Researcher: Which surface of the target, a heme-binding protein from an Actinomycetes bacterium, does this 77-residue minibinder cover?

Target: MSITVPADSINNESAVAALALFRTECASRRLALSFAIADAGGNIVLSYRTDGAQLGSYQLAQDKAYTAVAFQNPTSAWAASSTPGHPDWGIALTLGGKVTVFAGGVPLFVNGKLVGAIGVSGTKSAIDEEIATSIASGIGCEVHP

Starting binder: SNSSSRYKKENGVVISFERDFKSEKDAREAGELAAPALAKLYSKGGEYEAKIKVEEVKDDDDEKEYRITIKIEEVKQ

Predicted complex (target, then binder):
Amino acid sequence: MSITVPADSINNESAVAALALFRTECASRRLALSFAIADAGGNIVLSYRTDGAQLGSYQLAQDKAYTAVAFQNPTSAWAASSTPGHPDWGIALTLGGKVTVFAGGVPLFVNGKLVGAIGVSGTKSAIDEEIATSIASGIGCEVHP
Amino acid sequence: SNSSSRYKKENGVVISFERDFKSEKDAREAGELAAPALAKLYSKGGEYEAKIKVEEVKDDDDEKEYRITIKIEEVKQ
């Protein structure tokens, strides 16, 4: 009988590579953005704000990464259900206000197992998610199990 | 426009990274940043190498752009 479960998390080499890909995306698109990558426990492994990125994007990228790993879904999955009159109205106020309900955070899966998440913030949220998803692919992760 | 990027694995190439830039300087700098990080991530003991190509291309408006391609490939002994 076992009383433990195996758990893997993103490692430092993957986090550094993800940052390099993020900086490339910013340069190619000529955007100033913020980036965060979290481990499977929701702890921020690395965060980065380009010069000129909106100050608020730094924290938002971290919250997006946290939300994505905590619920194992892209943060965009909350968009419809979190509006007034819908079942998850108010979810953004839970967990100490860390739940982000708009695009830009994606979970990271390897072989169907959650290993972390990436958050991107600082431009239109759909573009933030596009960048996060591209980075996930570049480091060998899926954003769905 | 062809400014989108792709990551894929096929035919002995572990990953292929592609991005379009308005400036050749920016394309080369981005490649110098990304290529060693990707190579290190995938090499796991030096069995892989990064091949970088920068080529002039045209976007949908026939304007000059620069496409960087980084391929991480298995090193054959």
């Amino acid at each position: 009988m076992s009383i433990t479960v195996p758990a893997d998390s993103i490692n430092n080499e993957s986090a550094v590579a993800a940052l390099a890909l993020f900086r490339t995306e910013c340069a190619s698109r000529r955007l100033a953005l913020s980036f965060a990558i979290a481990d499977a426990g929701g702890n921020i492994v690395l965060s980065y704000r380009t010069d000129g990125a909106q100050l608020g994007s730094y924290q938002l990228a971290q919250d997006k990464a946290y939300t994505a790993v905590a619920f194992q879904n892209p943060t965009s999955a909350w968009a419809a259900s979190s509006t007034p009159g819908h079942p998850d109205w108010g979810i953004a106020l839970t967990l100490g206000g860390k739940v982000t309900v708009f695009a830009g955070g994606v979970p990271l899966f390897v072989n169907g197992k959650l290993v972390g998440a990436i958050g991107v913030s600082g431009t239109k949220s759909a573009i933030d998610e596009e960048i996060a998803t591209s980075i996930a692919s570049g480091i060998g992760c899926e954003v769905h199990p | 426009s062809n400014s989108s990027s792709r990551y894929k694995k096929e035919n002995g190439v572990v990953i292929s990274f592609e991005r379009d830039f308005k400036s050749e300087k920016d394309a080369r700098e981005a490649g110098e940043l990304a290529a060693p990080a990707l190579a290190k991530l995938y090499s796991k003991g030096g069995e892989y190498e990064a091949k970088i190509k920068v080529e002039e291309v045209k976007d949908d408006d026939d304007e000059k752009e620069y496409r960087i391609t980084i391929k991480i490939e298995e090193v054959k002994q």

Modeller: Mostly two target helices, one spanning Glu13 to Arg29, the other bearing Ser134 to Ile139. The binder meets them with a helix, two strands and loops. All structures and outcomes here are a model's predictions, plausible but untested.

Researcher: The opening round combines Y7F, F17M and Y42L. Tyr7 packs on target Ser137 and Gly138, Phe17 on Leu21 and Thr24, and Tyr42 hydrogen-bonds to the Gly138 and Gly140 backbone. What happens?

Modeller: Predicted affinity decreases, with no reliable pose. Leucine cannot make those hydrogen bonds, but the three effects are inseparable. The start remains the reference, the best design so far.

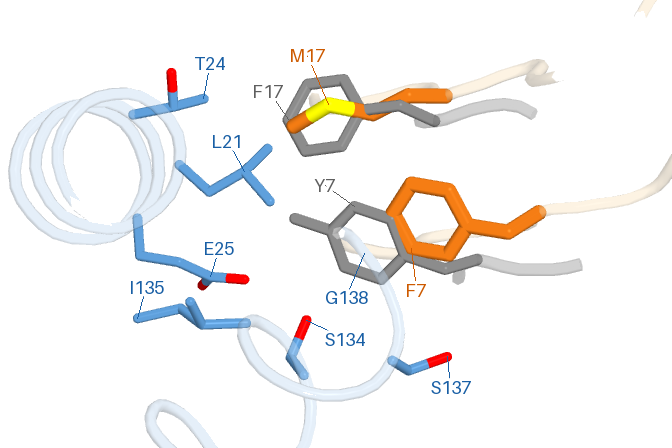
Y7F and F17M near target Leu21, Thr24 and Gly138, with old side chains gray, new ones orange and target residues blue. The close-ups each come from a single predicted structure, whose polar contacts are dashed; a bond that most other predictions lack is treated as absent in the text.

Researcher: What about Y42L with L33D, where helix residue Leu33 rests on target Ala20 and Arg23?

Modeller: Computed binding goes down, and the placement is uncertain. Aspartate may be too short to replace leucine's packing, or losing Tyr42 may be responsible.

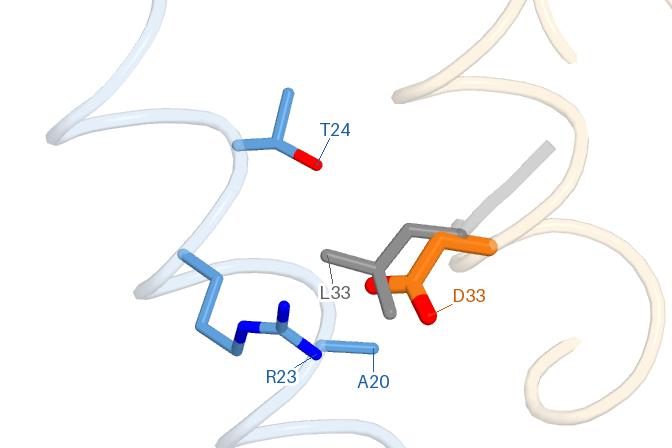
L33D beside target Ala20, Arg23 and Thr24.

Researcher: And I15V, F21K and L33F? Ile15 touches target Gly138, Phe21 covers Ala27 and Ser28, and Leu33 meets Ala20 and Arg23.

Modeller: This variant is less likely to bind, by the model, and has no dependable pose. Lysine may suit Phe21's uncharged patch poorly, though nothing isolates it.

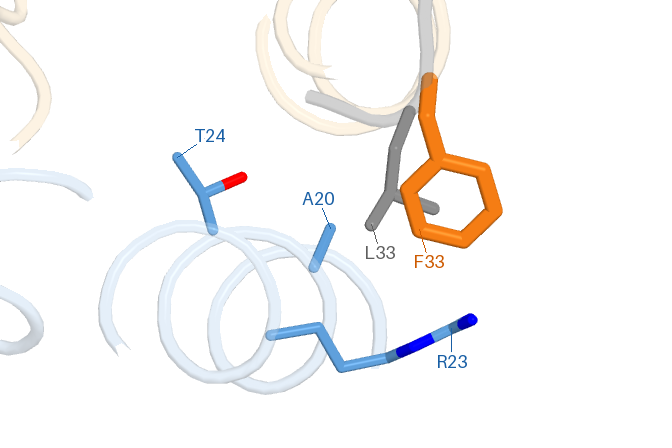
L33F near target Ala20, Arg23 and Thr24, with the variant overlaid on the earlier pose.

Researcher: N2K changes a loop residue without lasting target contact, and A30S a helix residue against target Thr24. How does the pair fare?

Modeller: Predicted binding is improved, making this the reference. Ser30 still meets Thr24 and Lys2 has no stable partner, so the contacts don't explain the gain.

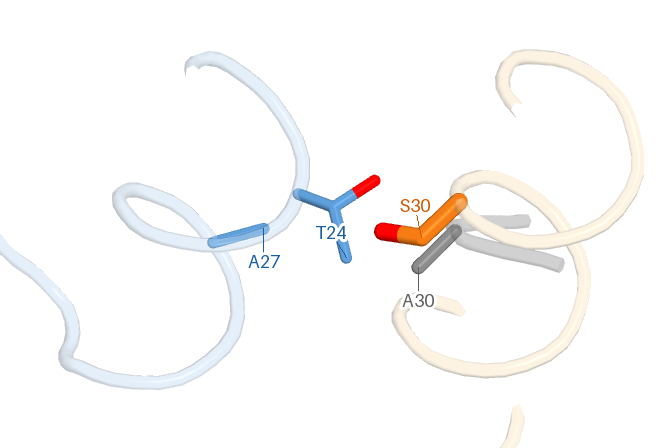
A30S beside target Thr24 and Ala27.

Researcher: Take D26N, A37S and K40R along the binder helix. Asp26 grazes target Ala27, Ala37 sits on Ala17, and Lys40 lies against Glu13.

Modeller: Together they are predicted to diminish binding, leaving no trustworthy pose. A hydroxyl may be unwelcome between two alanines, but any of the three could matter.

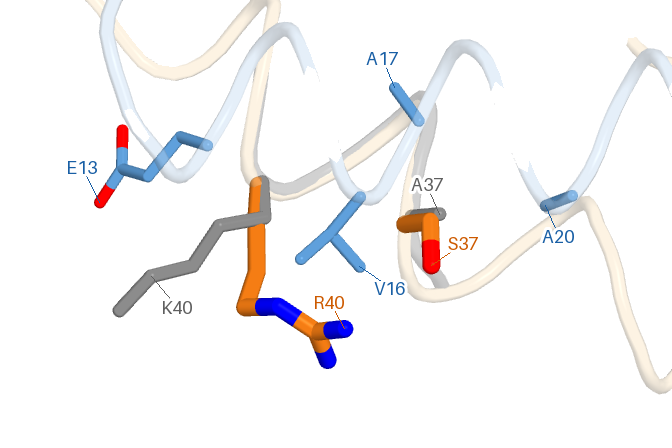
A37S and K40R near target Glu13, Ala17 and Ala20.

Researcher: What of I15L, D20E and S30D? Ile15 now only brushes target Gly138, Asp20 makes a backbone hydrogen bond to Ser28, and Ser30 touches Thr24.

Modeller: Computed binding goes down sharply, and the pose is unresolved. One possible cause is a charge pressed against target Thr24, where small neutral residues fit.

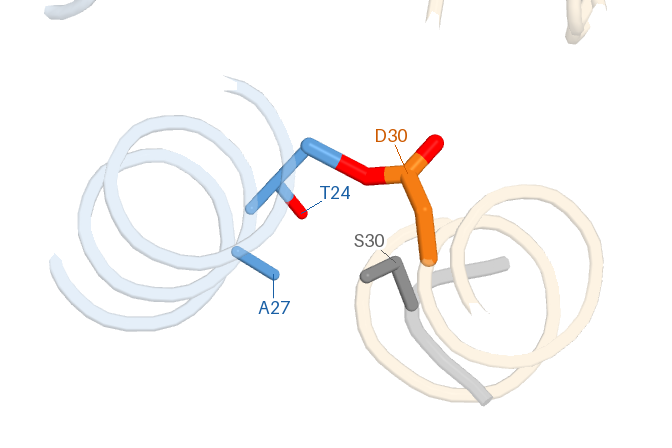
S30D beside target Thr24 and Ala27.

Researcher: And L41F alone, where the leucine nestles among target Ser14, Ala17 and Ile139?

Modeller: Predicted affinity decreases. Phe41 keeps those partners, but binder Leu33 loses Ala20, Ala37 loses Ala17, and Tyr42 loses its Gly140 bond. The bulkier ring probably nudges the helix away.

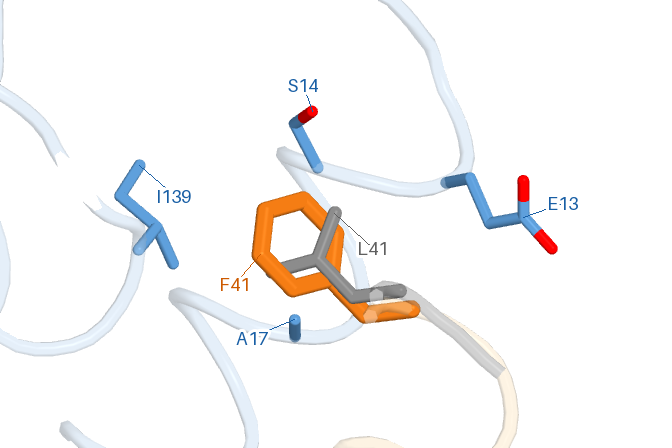
L41F among target Glu13, Ser14, Ala17 and Ile139.

Researcher: A34L enlarges a helix residue that scarcely reaches target Ala20 and Thr24. What follows?

Modeller: Predicted affinity increases, and this becomes the reference. Leu34 packs against target Ala20, Leu21 and Thr24, probably filling a hydrophobic gap. That apparently outweighs binder Arg19 losing Thr24 and Leu38 losing Leu21.

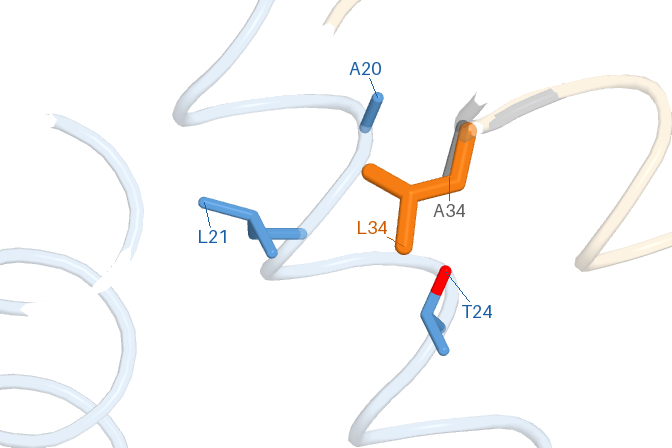
A34L facing target Ala20, Leu21 and Thr24.

Researcher: What about S5F, at a loop serine that by now just skims target Ser134?

Modeller: Predicted binding is essentially unchanged, so the reference stands. Phe5 reaches target Leu21, Ser137 and Gly138, but ordering a flexible loop may cost what that packing earns.

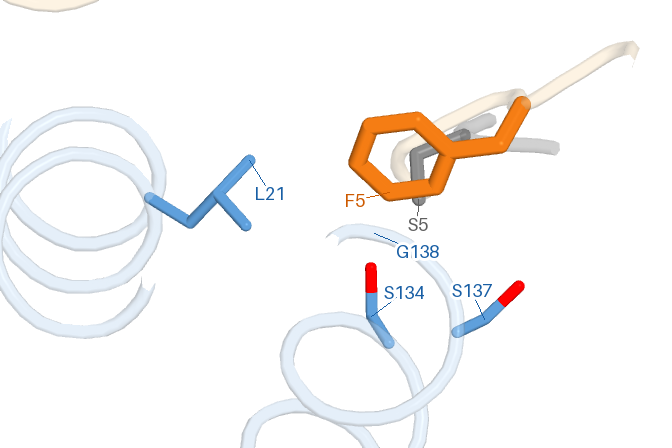
S5F near target Leu21, Ser134, Ser137 and Gly138.

Researcher: Suppose S5N comes with L38N. Ser5 is marginally in contact with target Ser134, and Leu38 with Gly138.

Modeller: The design is far less likely to bind, by the model, with no clear pose. Such light contacts explain little; perhaps Leu38 supports the binder's own hydrophobic core.

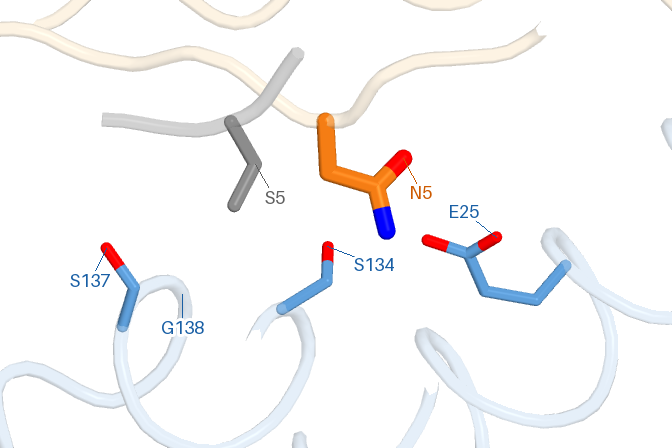
S5N near target Glu25, Ser134 and Ser137, with the variant superimposed on the earlier pose.

Researcher: And S30M, L33V and L34F? Ser30 meets target Thr24, Leu33 meets Ala20 and Arg23, and Leu34 meets Ala20, Leu21 and Thr24.

Modeller: Predicted binding is greatly reduced, and no convincing pose emerges. Two larger side chains may overcrowd Thr24, while valine tends to weaken helices.

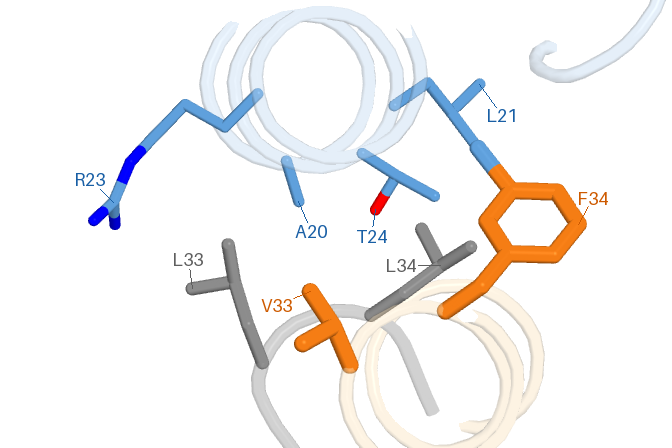
L34F and L33V opposite target Ala20, Leu21, Arg23 and Thr24.

Researcher: I15G removes a side chain that hardly touches target Gly138. What does that do?

Modeller: Computed binding goes down. Gly15 has no lasting target contact, and binder Tyr42 loses its Gly140 bond. Isoleucine probably braces the strand and nearby side chains.

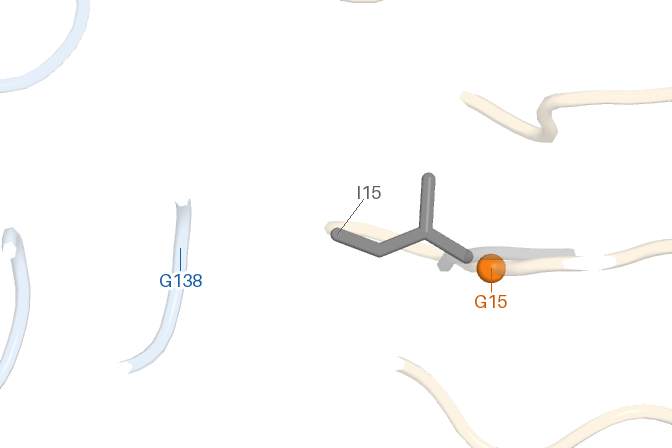
I15G near target Gly138.

Researcher: Consider I15A, R19L and K40R. Ile15 brushes target Gly138, and Lys40 forms a salt bridge with Glu13. Arg19 pairs with Glu25 and touches Ser28, close to the like-charged Arg29.

Modeller: Predicted affinity decreases steeply. Arg40 keeps the Glu13 bridge, but Leu19 only packs on Thr24, and Ala15 has no steady partner. Binder Phe17, Ala37 and Tyr42 lose target Leu21, Ala17 and Gly140, respectively. The missing Glu25 bridge and smaller residue 15 plausibly both contribute.

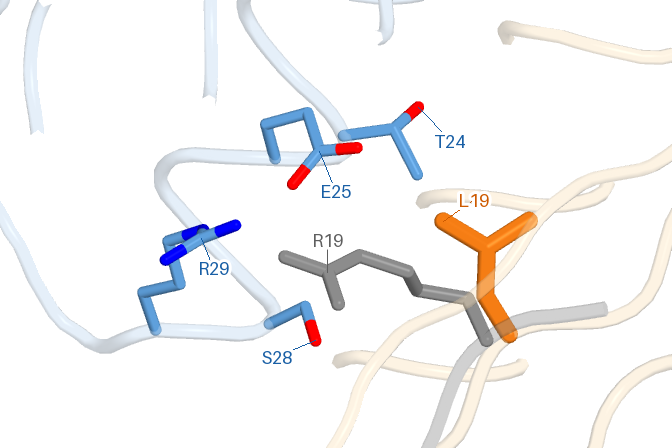
R19L near target Thr24, Glu25, Ser28 and Arg29.

Researcher: How about K22L with L41K? Lys22 lies along target Arg30, and Leu41 against Ser14, Ala17 and Ile139.

Modeller: They are predicted to diminish binding severely, with no credible pose. Burying a charge in Leu41's largely nonpolar niche is the likelier cause, though it isn't isolated.

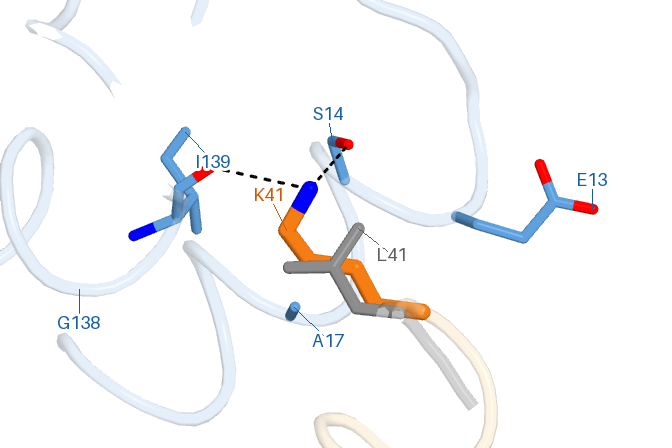
L41K among target Ser14, Ala17 and Ile139.

Researcher: And K22F alone, replacing that lysine against target Arg30?

Modeller: Computed binding stays about level, and the reference is kept. Phe22 also packs on Arg30, and binder Arg19 gains a hydrogen bond to Ser28. This loop position seems tolerant.

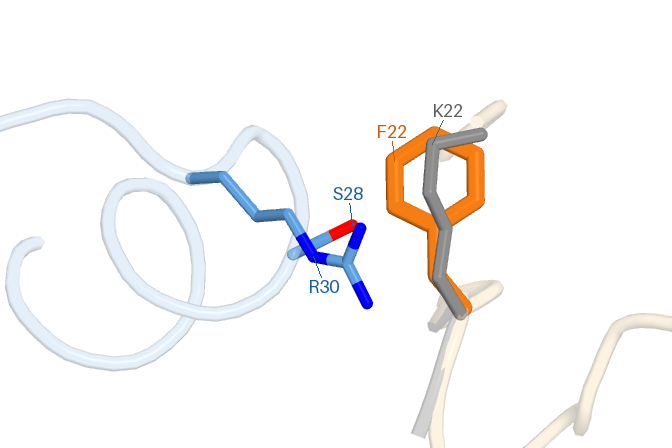
K22F beside target Ser28 and Arg30.

Researcher: What if K22F joins Y7F and L33E? Lys22 touches target Arg30, Tyr7 now lacks a steady partner, and Leu33 rests on Ala20 and Arg23.

Modeller: The combination is predicted to boost binding and becomes the reference. Phe7 packs on target Leu21 and Gly138, Phe22 on Arg30, and Glu33 both packs and forms a salt bridge with Arg23. Binder Ser1, Ser4 and Ser5 gain hydrogen bonds to Ser28, Glu130 and Glu25. Glutamate may reach Arg23 better than aspartate, and Phe7 may settle more easily without a hydroxyl, but neither can be credited individually.

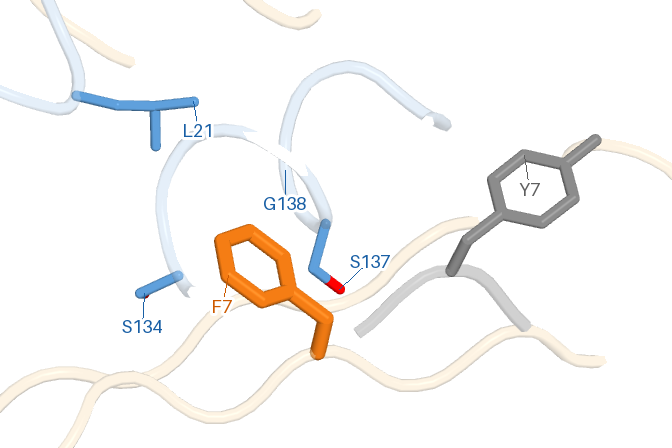
Y7F near target Leu21, Ser137 and Gly138, with the old binder overlaid on the new pose.

Researcher: And S16A, at a strand residue with no regular target contact?

Modeller: Predicted binding is reduced. Ala16 has no stable partner either. Binder Phe7 gains target Ser137, but Ser1 and Ser4 lose their bonds to Ser28 and Glu130, suggesting an indirect shift of the N-terminal loop.

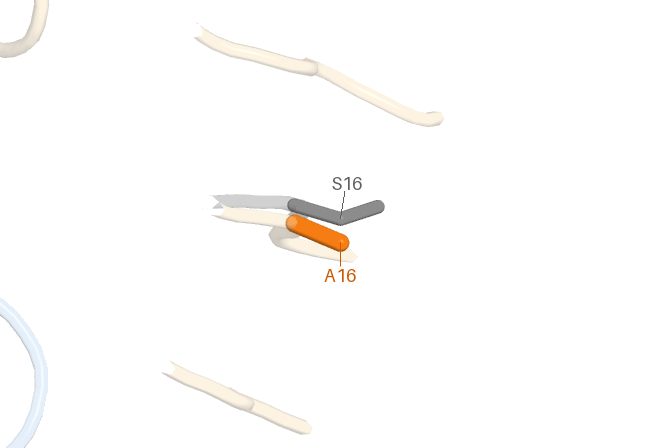
S16A, with no target residue close enough to draw.

Researcher: Which design comes out best?

Modeller: The one carrying N2K, A30S, A34L, Y7F, K22F and L33E. Its predicted binding is greatly improved over the start, and its modelled interface is confident.

Final binder: SKSSSRFKKENGVVISFERDFFSEKDARESGEELAPALAKLYSKGGEYEAKIKVEEVKDDDDEKEYRITIKIEEVKQ

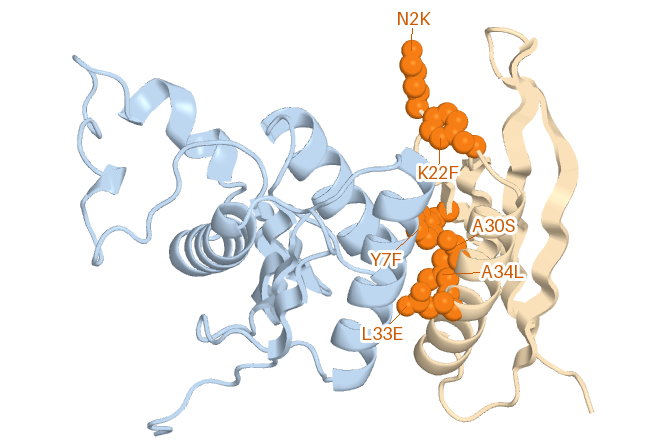
The final complex, target pale blue and binder pale orange, with substituted side chains as orange spheres.

Researcher: So what does this target want?

Modeller: The predictions favor a snug hydrophobic centre. Leucine at binder position 34 covers target Ala20, Leu21 and Thr24, and leucine at 41 fits Ser14, Ala17 and Ile139; these have the clearest single-substitution support. The best design also lays Phe7 on target Leu21, Phe17 and Phe21 on Thr24, and small residues at 30 and 37.

Around that centre, the model favors complementary polar groups: binder Arg19 with target Glu25, Glu33 with Arg23, Lys40 near Glu13, and Tyr42 bonded to the Gly138 backbone. It also favors keeping binder Ile15 and Ser16 despite their scant contact. It disfavors an aromatic ring at 41 and, less certainly because those substitutions came in groups, charge at 21, 30 or 41, crowding around target Thr24, and a polar residue at 38.